Fitting a minibinder to a DUF3299 domain-containing protein

How can a small helical protein cover a surface that is partly helix and partly proline-rich loop, with aromatic rings and methionines lying among charged groups? That was the problem posed by this site on a DUF3299 domain-containing protein from Burkholderiales. Nothing was assayed: all structures and effects on binding were model predictions.

The target sequence was: MHKRIKHSALRRHLLKGLIAAPYLATPHWVQAAQFPEISWEALIPPNWDPMKSFRDLQHLANAPDSDPRVQTLYGRMRKVWDEAPTVASLKGRRVKIPGFIVPLEGGGEKGLKEFLLVPYFGACIHTPPPPANQIIHVTSNPPVKGFQTMTAVWVSGTMELERGESEMGASGYRIQAARVEKYREK

The starting binder, 64 residues long, was: MKKTNLQLMMEIMDNYVEISELFRRYSFSEKGGEPMEEEDAQLAKKLMKETSKLLPVYKAAKNQ

This is the structural model for those sequences.
Amino acid sequence: MHKRIKHSALRRHLLKGLIAAPYLATPHWVQAAQFPEISWEALIPPNWDPMKSFRDLQHLANAPDSDPRVQTLYGRMRKVWDEAPTVASLKGRRVKIPGFIVPLEGGGEKGLKEFLLVPYFGACIHTPPPPANQIIHVTSNPPVKGFQTMTAVWVSGTMELERGESEMGASGYRIQAARVEKYREK
Amino acid sequence: MKKTNLQLMMEIMDNYVEISELFRRYSFSEKGGEPMEEEDAQLAKKLMKETSKLLPVYKAAKNQ
């Protein structure tokens, strides 16, 4: 999917918005408050195909679960998913990305300290988790209040290529949140 | 015939692609916040129901 051109007008408008700010106030932290939007697709390396290694093994698809080759291959498929590669050029970028909250630590009156951000409603909780390059481990200090499981939010911060594991899923990215706000595309 | 764990793991991967596309279309895109069209809503419901049954299969597959 190479659609790098059809939305160029929108990208040009975002760039123009950036230009207006730097000359007035200009400590570095003012610029850090600008977090360009990215999509979940931008987190997937081009040409990554998690099924590629398994297409020539379809003859094993009907083998019984007791077959040691099936058990080994089944574990390798989960490993491909949980170790999904990340986009190296995103390291250190300021980003703003929308998603749904999967709580890991905190909540209630004390606020959320850690959560996963996921691209669709029900991920990790109702369905198996997305691949690791589609899960962001978010930390918030101070904890953020008013956010529950599957609340749709914007998360803004600096992207880190730090892997994490939890019972809810494996993440390939981390953000220490500069801001968490309810999504109102709306 | 009972599906093997390998077949179920392959199904998880395939279903993720479809689920992600549907929810991305309606949640965080140009159509964000609009109700799903009926065909898409029925497909999303079916995929979520089928994929939710695979969560124990995913959890049972241990990393080495």
């Amino acid at each position: 999917m190479h659609k790098r051109i059809k939305h160029s007008a929108l990208r040009r408008h975002l760039l123009k918005g950036l230009i207006a700010a730097p000359y007035l106030a200009t400590p570095h932290w003012v610029q850090a408050a600008q977090f360009p939007e990215i999509s979940w697709e931008a987190l997937i390396p081009p040409n990554w195909d998690p099924m590629k290694s398994f297409r020539d093994l379809q003859h094993l698809a009907n083998a019984p679960d007791s077959d040691p080759r099936v058990q080994t291959l089944y574990g390798r498929m989960r490993k491909v998913w949980d170790e999904a590669p990340t986009v190296a050029s995103l390291k250190g970028r300021r980003v703003k990305i929308p998603g749904f909250i999967v709580p890991l630590e905190g909540g209630g009156e004390k606020g959320l300290k850690e959560f996963l951000l996921v691209p669709y409603f029900g991920a990790c909780i109702h369905t198996p988790p997305p691949p690791a390059n589609q899960i962001i481990h978010v930390t918030s200090n101070p904890p953020v209040k008013g956010f529950q499981t599957m609340t749709a939010v914007w998360v803004s911060g600096t992207m880190e290529l730090e892997r994490g594991e939890s019972e809810m899923g494996a993440s390939g990215y981390r953000i220490q949140a500069a801001r968490v706000e309810k999504y109102r595309e709306k | 015939m009972k599906k093997t764990n390998l077949q179920l793991m392959m199904e998880i991967m395939d279903n993720y692609v479809e689920i992600s596309e549907l929810f991305r279309r309606y949640s965080f895109s140009e159509k964000g916040g609009e109700p799903m069209e009926e065909e898409d809503a029925q497909l999303a419901k079916k995929l979520m129901k089928e994929t939710s049954k695979l969560l124990p299969v995913y959890k049972a597959a241990k990393n080495q």

This design was the first baseline, and each mutant was built from and compared with the baseline of the moment.

The first mutant, Q7M/K59L, gave a large predicted loss. Gln7, in the binder's first helix, had hydrogen-bonded to target Asn62 and the backbone of Ala61, bonds that methionine's side chain cannot replace. Lys59, in the second helix, had bonded to target Arg78 through its backbone. The mutant could not be placed reliably, so blaming the lost amide remained an inference.

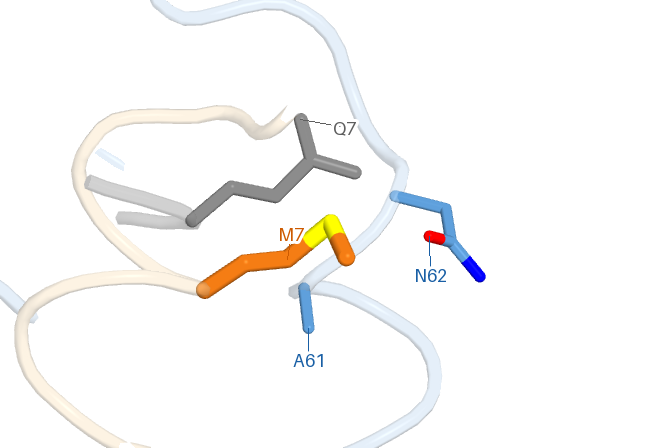
Q7M beside target Ala61 and Asn62, with the old side chain gray, the new one orange and target residues blue. Only one of the repeated predictions is pictured each time, with dashes for its possible hydrogen bonds; some don't hold up in repeat predictions, and the text doesn't count them.

T4I/S20D was predicted to bind worse. Binder Thr4, just ahead of the first helix, had hydrogen-bonded to the backbone of target Ala61, while Ser20 grazed target Tyr120. Removing a hydroxyl or putting a charge near that ring might have hurt, but the mutant's placement was too uncertain to tell.

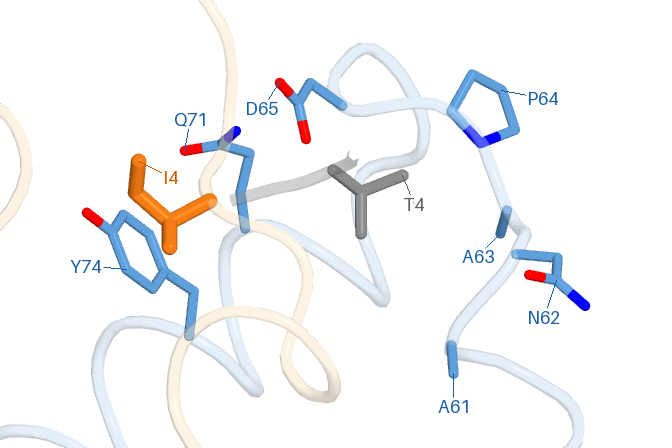
T4I, overlaid on the earlier pose, near target Ala61, Asn62 and Asp65.

Y16H/F28I also scored below the baseline. Binder Tyr16 had lain against target Trp81, Tyr120, Pro130 and Pro131 and hydrogen-bonded to Gln134; binder Phe28 had covered target Pro98, Gly99, Phe100 and Tyr183. No dependable pose emerged, though smaller side chains plausibly covered these ring-rich patches less well.

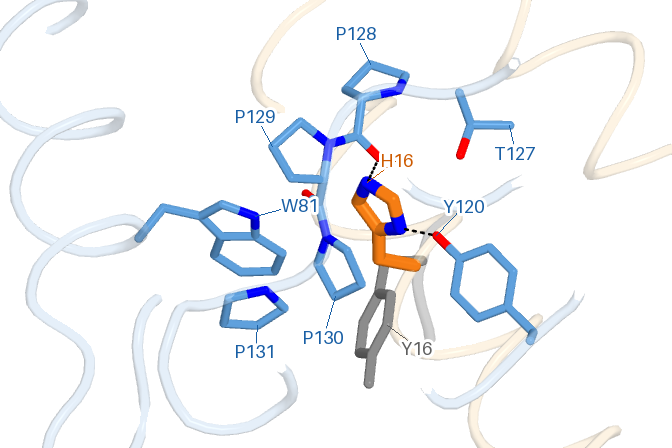
Y16H among target Trp81, Tyr120, Pro130 and Pro131.

With Y16L/L55I, the modelled interface deteriorated sharply. Binder position 16 lost both ring and hydroxyl, and Leu55, which had rested on target Thr127 and Pro128, became a β-branched residue less suited to a helix. Either could have mattered, and the binding arrangement was unresolved.

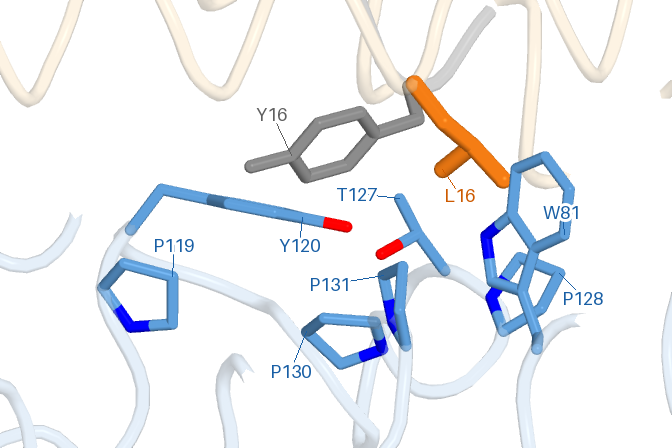
Y16L near target Trp81, Tyr120, Pro130 and Pro131.

N5H/I19L came out far behind in the prediction. Binder Asn5 had touched target Asp65 and Tyr74, with a backbone hydrogen bond to the aspartate, and Ile19 had leaned on target Tyr120. Without a trustworthy pose, the contacts did not explain the size of the loss.

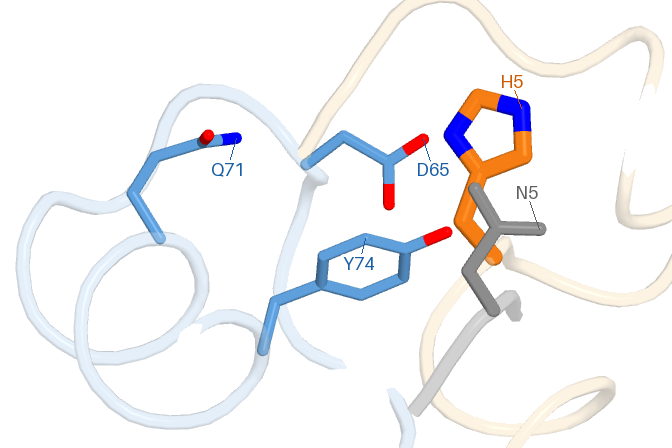
N5H beside target Asp65, Gln71 and Tyr74.

M9F/G32A brought a large predicted loss too. Binder Met9 had nestled against target Tyr74, Met77 and Arg78, while Gly32, at the far end of the first helix, only brushed target Glu185. A rigid ring may have fitted poorly among these particular neighbours, but no credible complex was available to check.

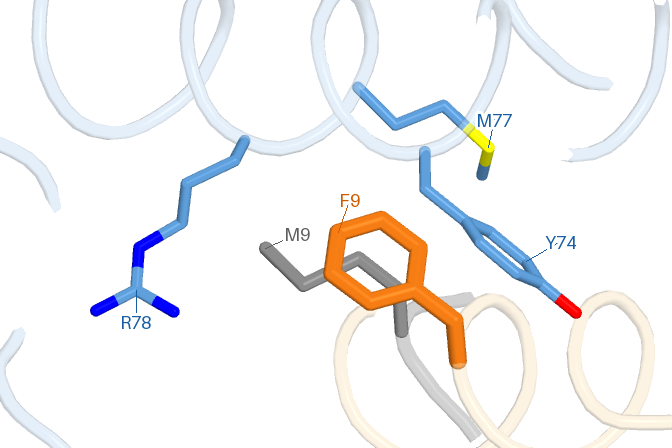
M9F against target Tyr74, Met77 and Arg78.

F23I/K62N was predicted to bind much worse. Binder Phe23 had rested on target Tyr120, whereas Lys62 had little contact with target Gly75 and Arg78. Losing the aromatic pairing was a possible cause, though the mutant's position on the target stayed uncertain.

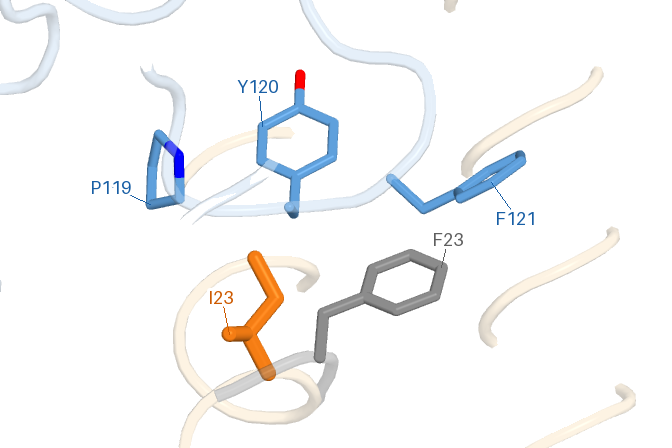
F23I, overlaid on the earlier pose, near target Pro119, Tyr120 and Phe121.

M9V/G32F scored above the baseline and replaced it. Binder Val9 kept target Tyr74 and Met77 and exchanged Arg78 for Phe54 and Leu73, a more hydrophobic setting. Binder Phe32 reached target Ala152 and Tyr183, supplying nonpolar surface that glycine lacked. Nearby contacts rearranged, with binder Thr4 losing its bond to target Ala61 and Asn5 gaining one to Tyr74. Either substitution could have driven the gain.

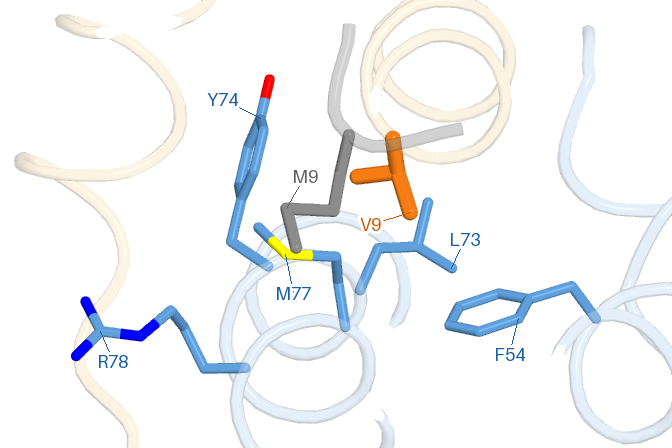
M9V among target Phe54, Leu73, Tyr74, Met77 and Arg78.

R24Q/F28Y fell far below this new baseline in the prediction. Binder position 24 traded a salt bridge with target Glu41 for a hydrogen bond to Gln134. Binder Tyr28 kept target Pro98 but left Phe100, Ala152 and Tyr183, lying by Glu37 and Ser39 and bonding to the Trp40 backbone. The added hydroxyl may have drawn the ring off its hydrophobic patch.

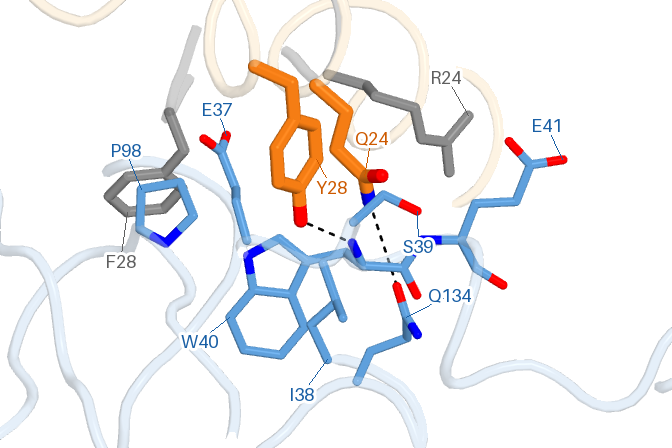
F28Y and R24Q, with the old binder overlaid on the new pose, near target Glu37, Trp40, Glu41, Pro98 and Gln134.

For L8D/V9E, the predicted loss was again large. Binder Leu8 had skimmed target Tyr74, and Asp8 found no lasting partner. Binder Glu9 bonded to the backbone of target Gly75 and touched Met77 and Arg78, but abandoned Phe54, Leu73 and Tyr74 as the pose shifted. A carboxylate probably suited that greasy patch poorly.

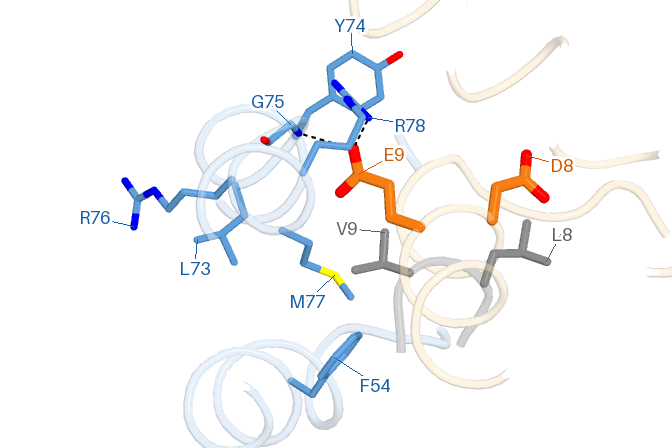
V9E and L8D near target Phe54, Leu73, Tyr74, Gly75, Met77 and Arg78.

R24F/V57T scored far below the baseline. Binder Phe24 gave up the salt bridge to target Glu41 and settled against Trp40 and Pro98. Binder Thr57 still touched target Tyr74, though with a hydroxyl where valine had offered a methyl. Elsewhere, binder Ile12 lost target Met77 and binder Leu54 lost Pro128, so the new ring contacts may have come at the expense of the wider fit.

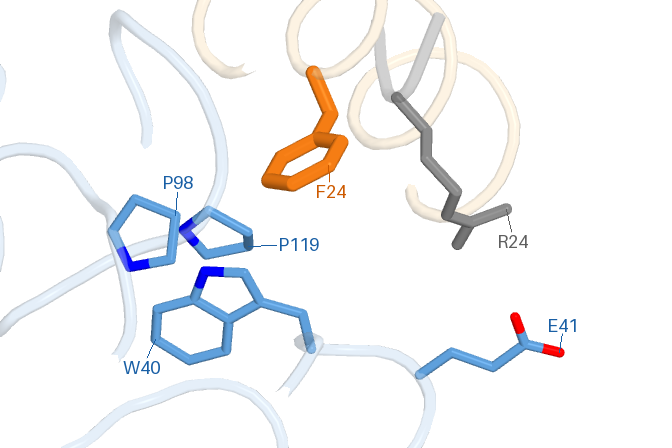
R24F near target Trp40, Glu41, Pro98 and Pro119.

D14E/R24Q produced a predicted gain and became the baseline. Binder Asp14 had scarcely reached target Met51, whereas the longer Glu14 lay against it. Binder Gln24 only grazed target Trp40 and Pro119, so the Glu41 salt bridge was dispensable here. This also cast suspicion on F28Y in the earlier R24Q/F28Y mutant, without isolating its effect.

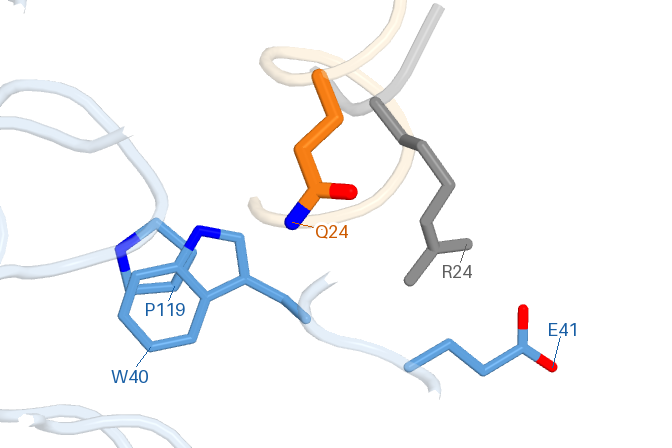
R24Q near target Trp40, Glu41 and Pro119.

N5S/F32L was predicted to bind worse. Binder Ser5 preserved hydrogen bonds to target Asp65 and Tyr74 but lost Val70. Binder Leu32 kept target Tyr183 and Arg184 but lost Ala152. Both side chains were smaller, and thinner packing at the two ends of the helix was a reasonable explanation.

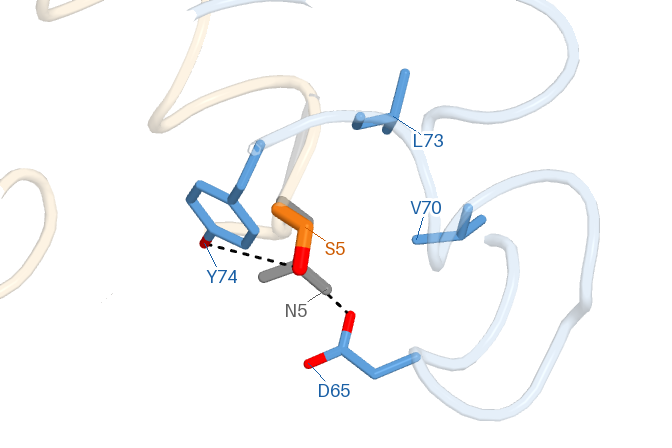
N5S beside target Asp65, Val70, Leu73 and Tyr74.

The modelled interface deteriorated greatly with Q24L/S52F. Binder Leu24 made only glancing contact with target Glu41, while Phe52 pressed on target His126, which serine had hardly met. Meanwhile binder Asn5 lost its bond to target Asp65, and Tyr16 and Leu54 lost contact with target Gln134 and Pro128, respectively. The added bulk may have unsettled the helices.

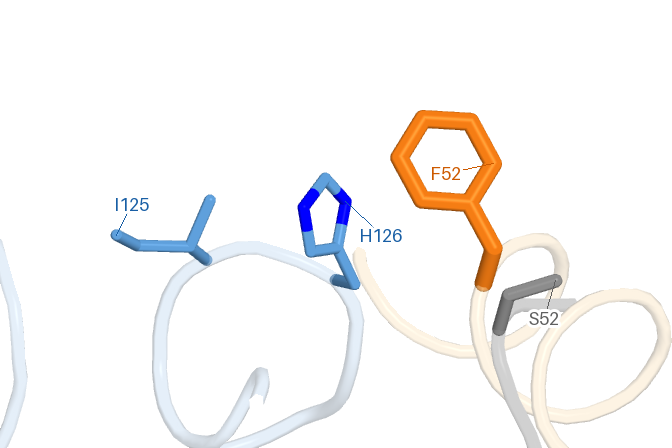
S52F beside target Ile125 and His126.

V9F/I12W came out far ahead in the prediction and was carried forward. Binder Phe9 retained target Tyr74 and Met77 while releasing Phe54 and Leu73. At binder position 12, where isoleucine had touched target Met77 and Pro128, tryptophan met Trp81 and Tyr120, its broad indole well suited to those rings. The pose shifted, and binder Thr4 regained its bond to target Ala61. Phe9 had also appeared in the much weaker-scoring M9F/G32A, so its value probably depended on its surroundings, perhaps including Trp12.

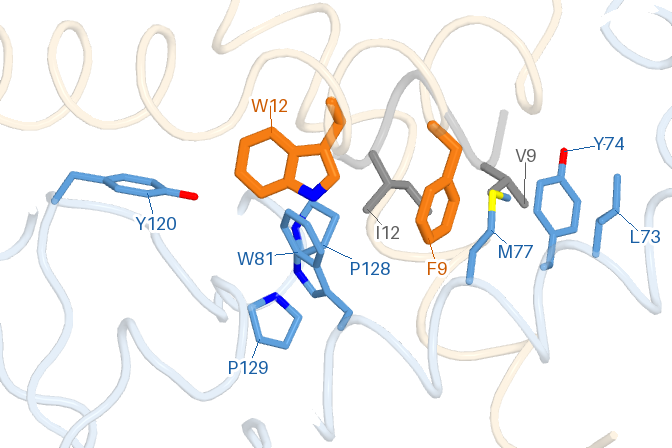
V9F and I12W among target Tyr74, Met77, Trp81, Tyr120 and Pro128.

That mutant was the best overall. It carried M9F/I12W/D14E/R24Q/G32F relative to the start, was predicted to bind far better, and had a confidently modelled interface.

Its sequence was: MKKTNLQLFMEWMENYVEISELFQRYSFSEKFGEPMEEEDAQLAKKLMKETSKLLPVYKAAKNQ

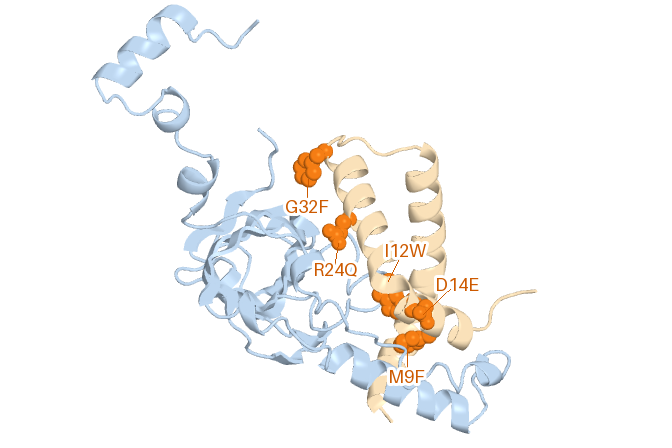
The final complex, with the target pale blue, the binder pale orange and side chains that differ from the start as orange spheres.

What, then, did this target want? The predictions favored a long hydrophobic face, rich in aromatics, on the binder's first helix. Leu6, Phe9, Met10 and Met13 surrounded target Met77; Trp12, Tyr16 and Phe23 covered the region of target Trp81, Tyr120 and the prolines; and Phe28 and Phe32 met target Tyr183, with Phe100 and Ala152 alongside. On the second helix, Met48, Leu55 and Tyr58 lay along the target loop around Thr127 and Pro128, and Val57 touched Tyr74.

Polar groups were favored at the margins: binder Thr4, Asn5 and Gln7 hydrogen-bonded to target Ala61, Asp65 and Asn62, respectively, and binder Glu14 formed a salt bridge with target Arg55. The predictions argued against acids at binder positions 8 and 9, shrinking the rings at 16, 23, 28 or 32, a hydroxyl on the ring at 28, and large hydrophobes at 24 or 52. Because substitutions always came in pairs, each of these preferences remained an inference.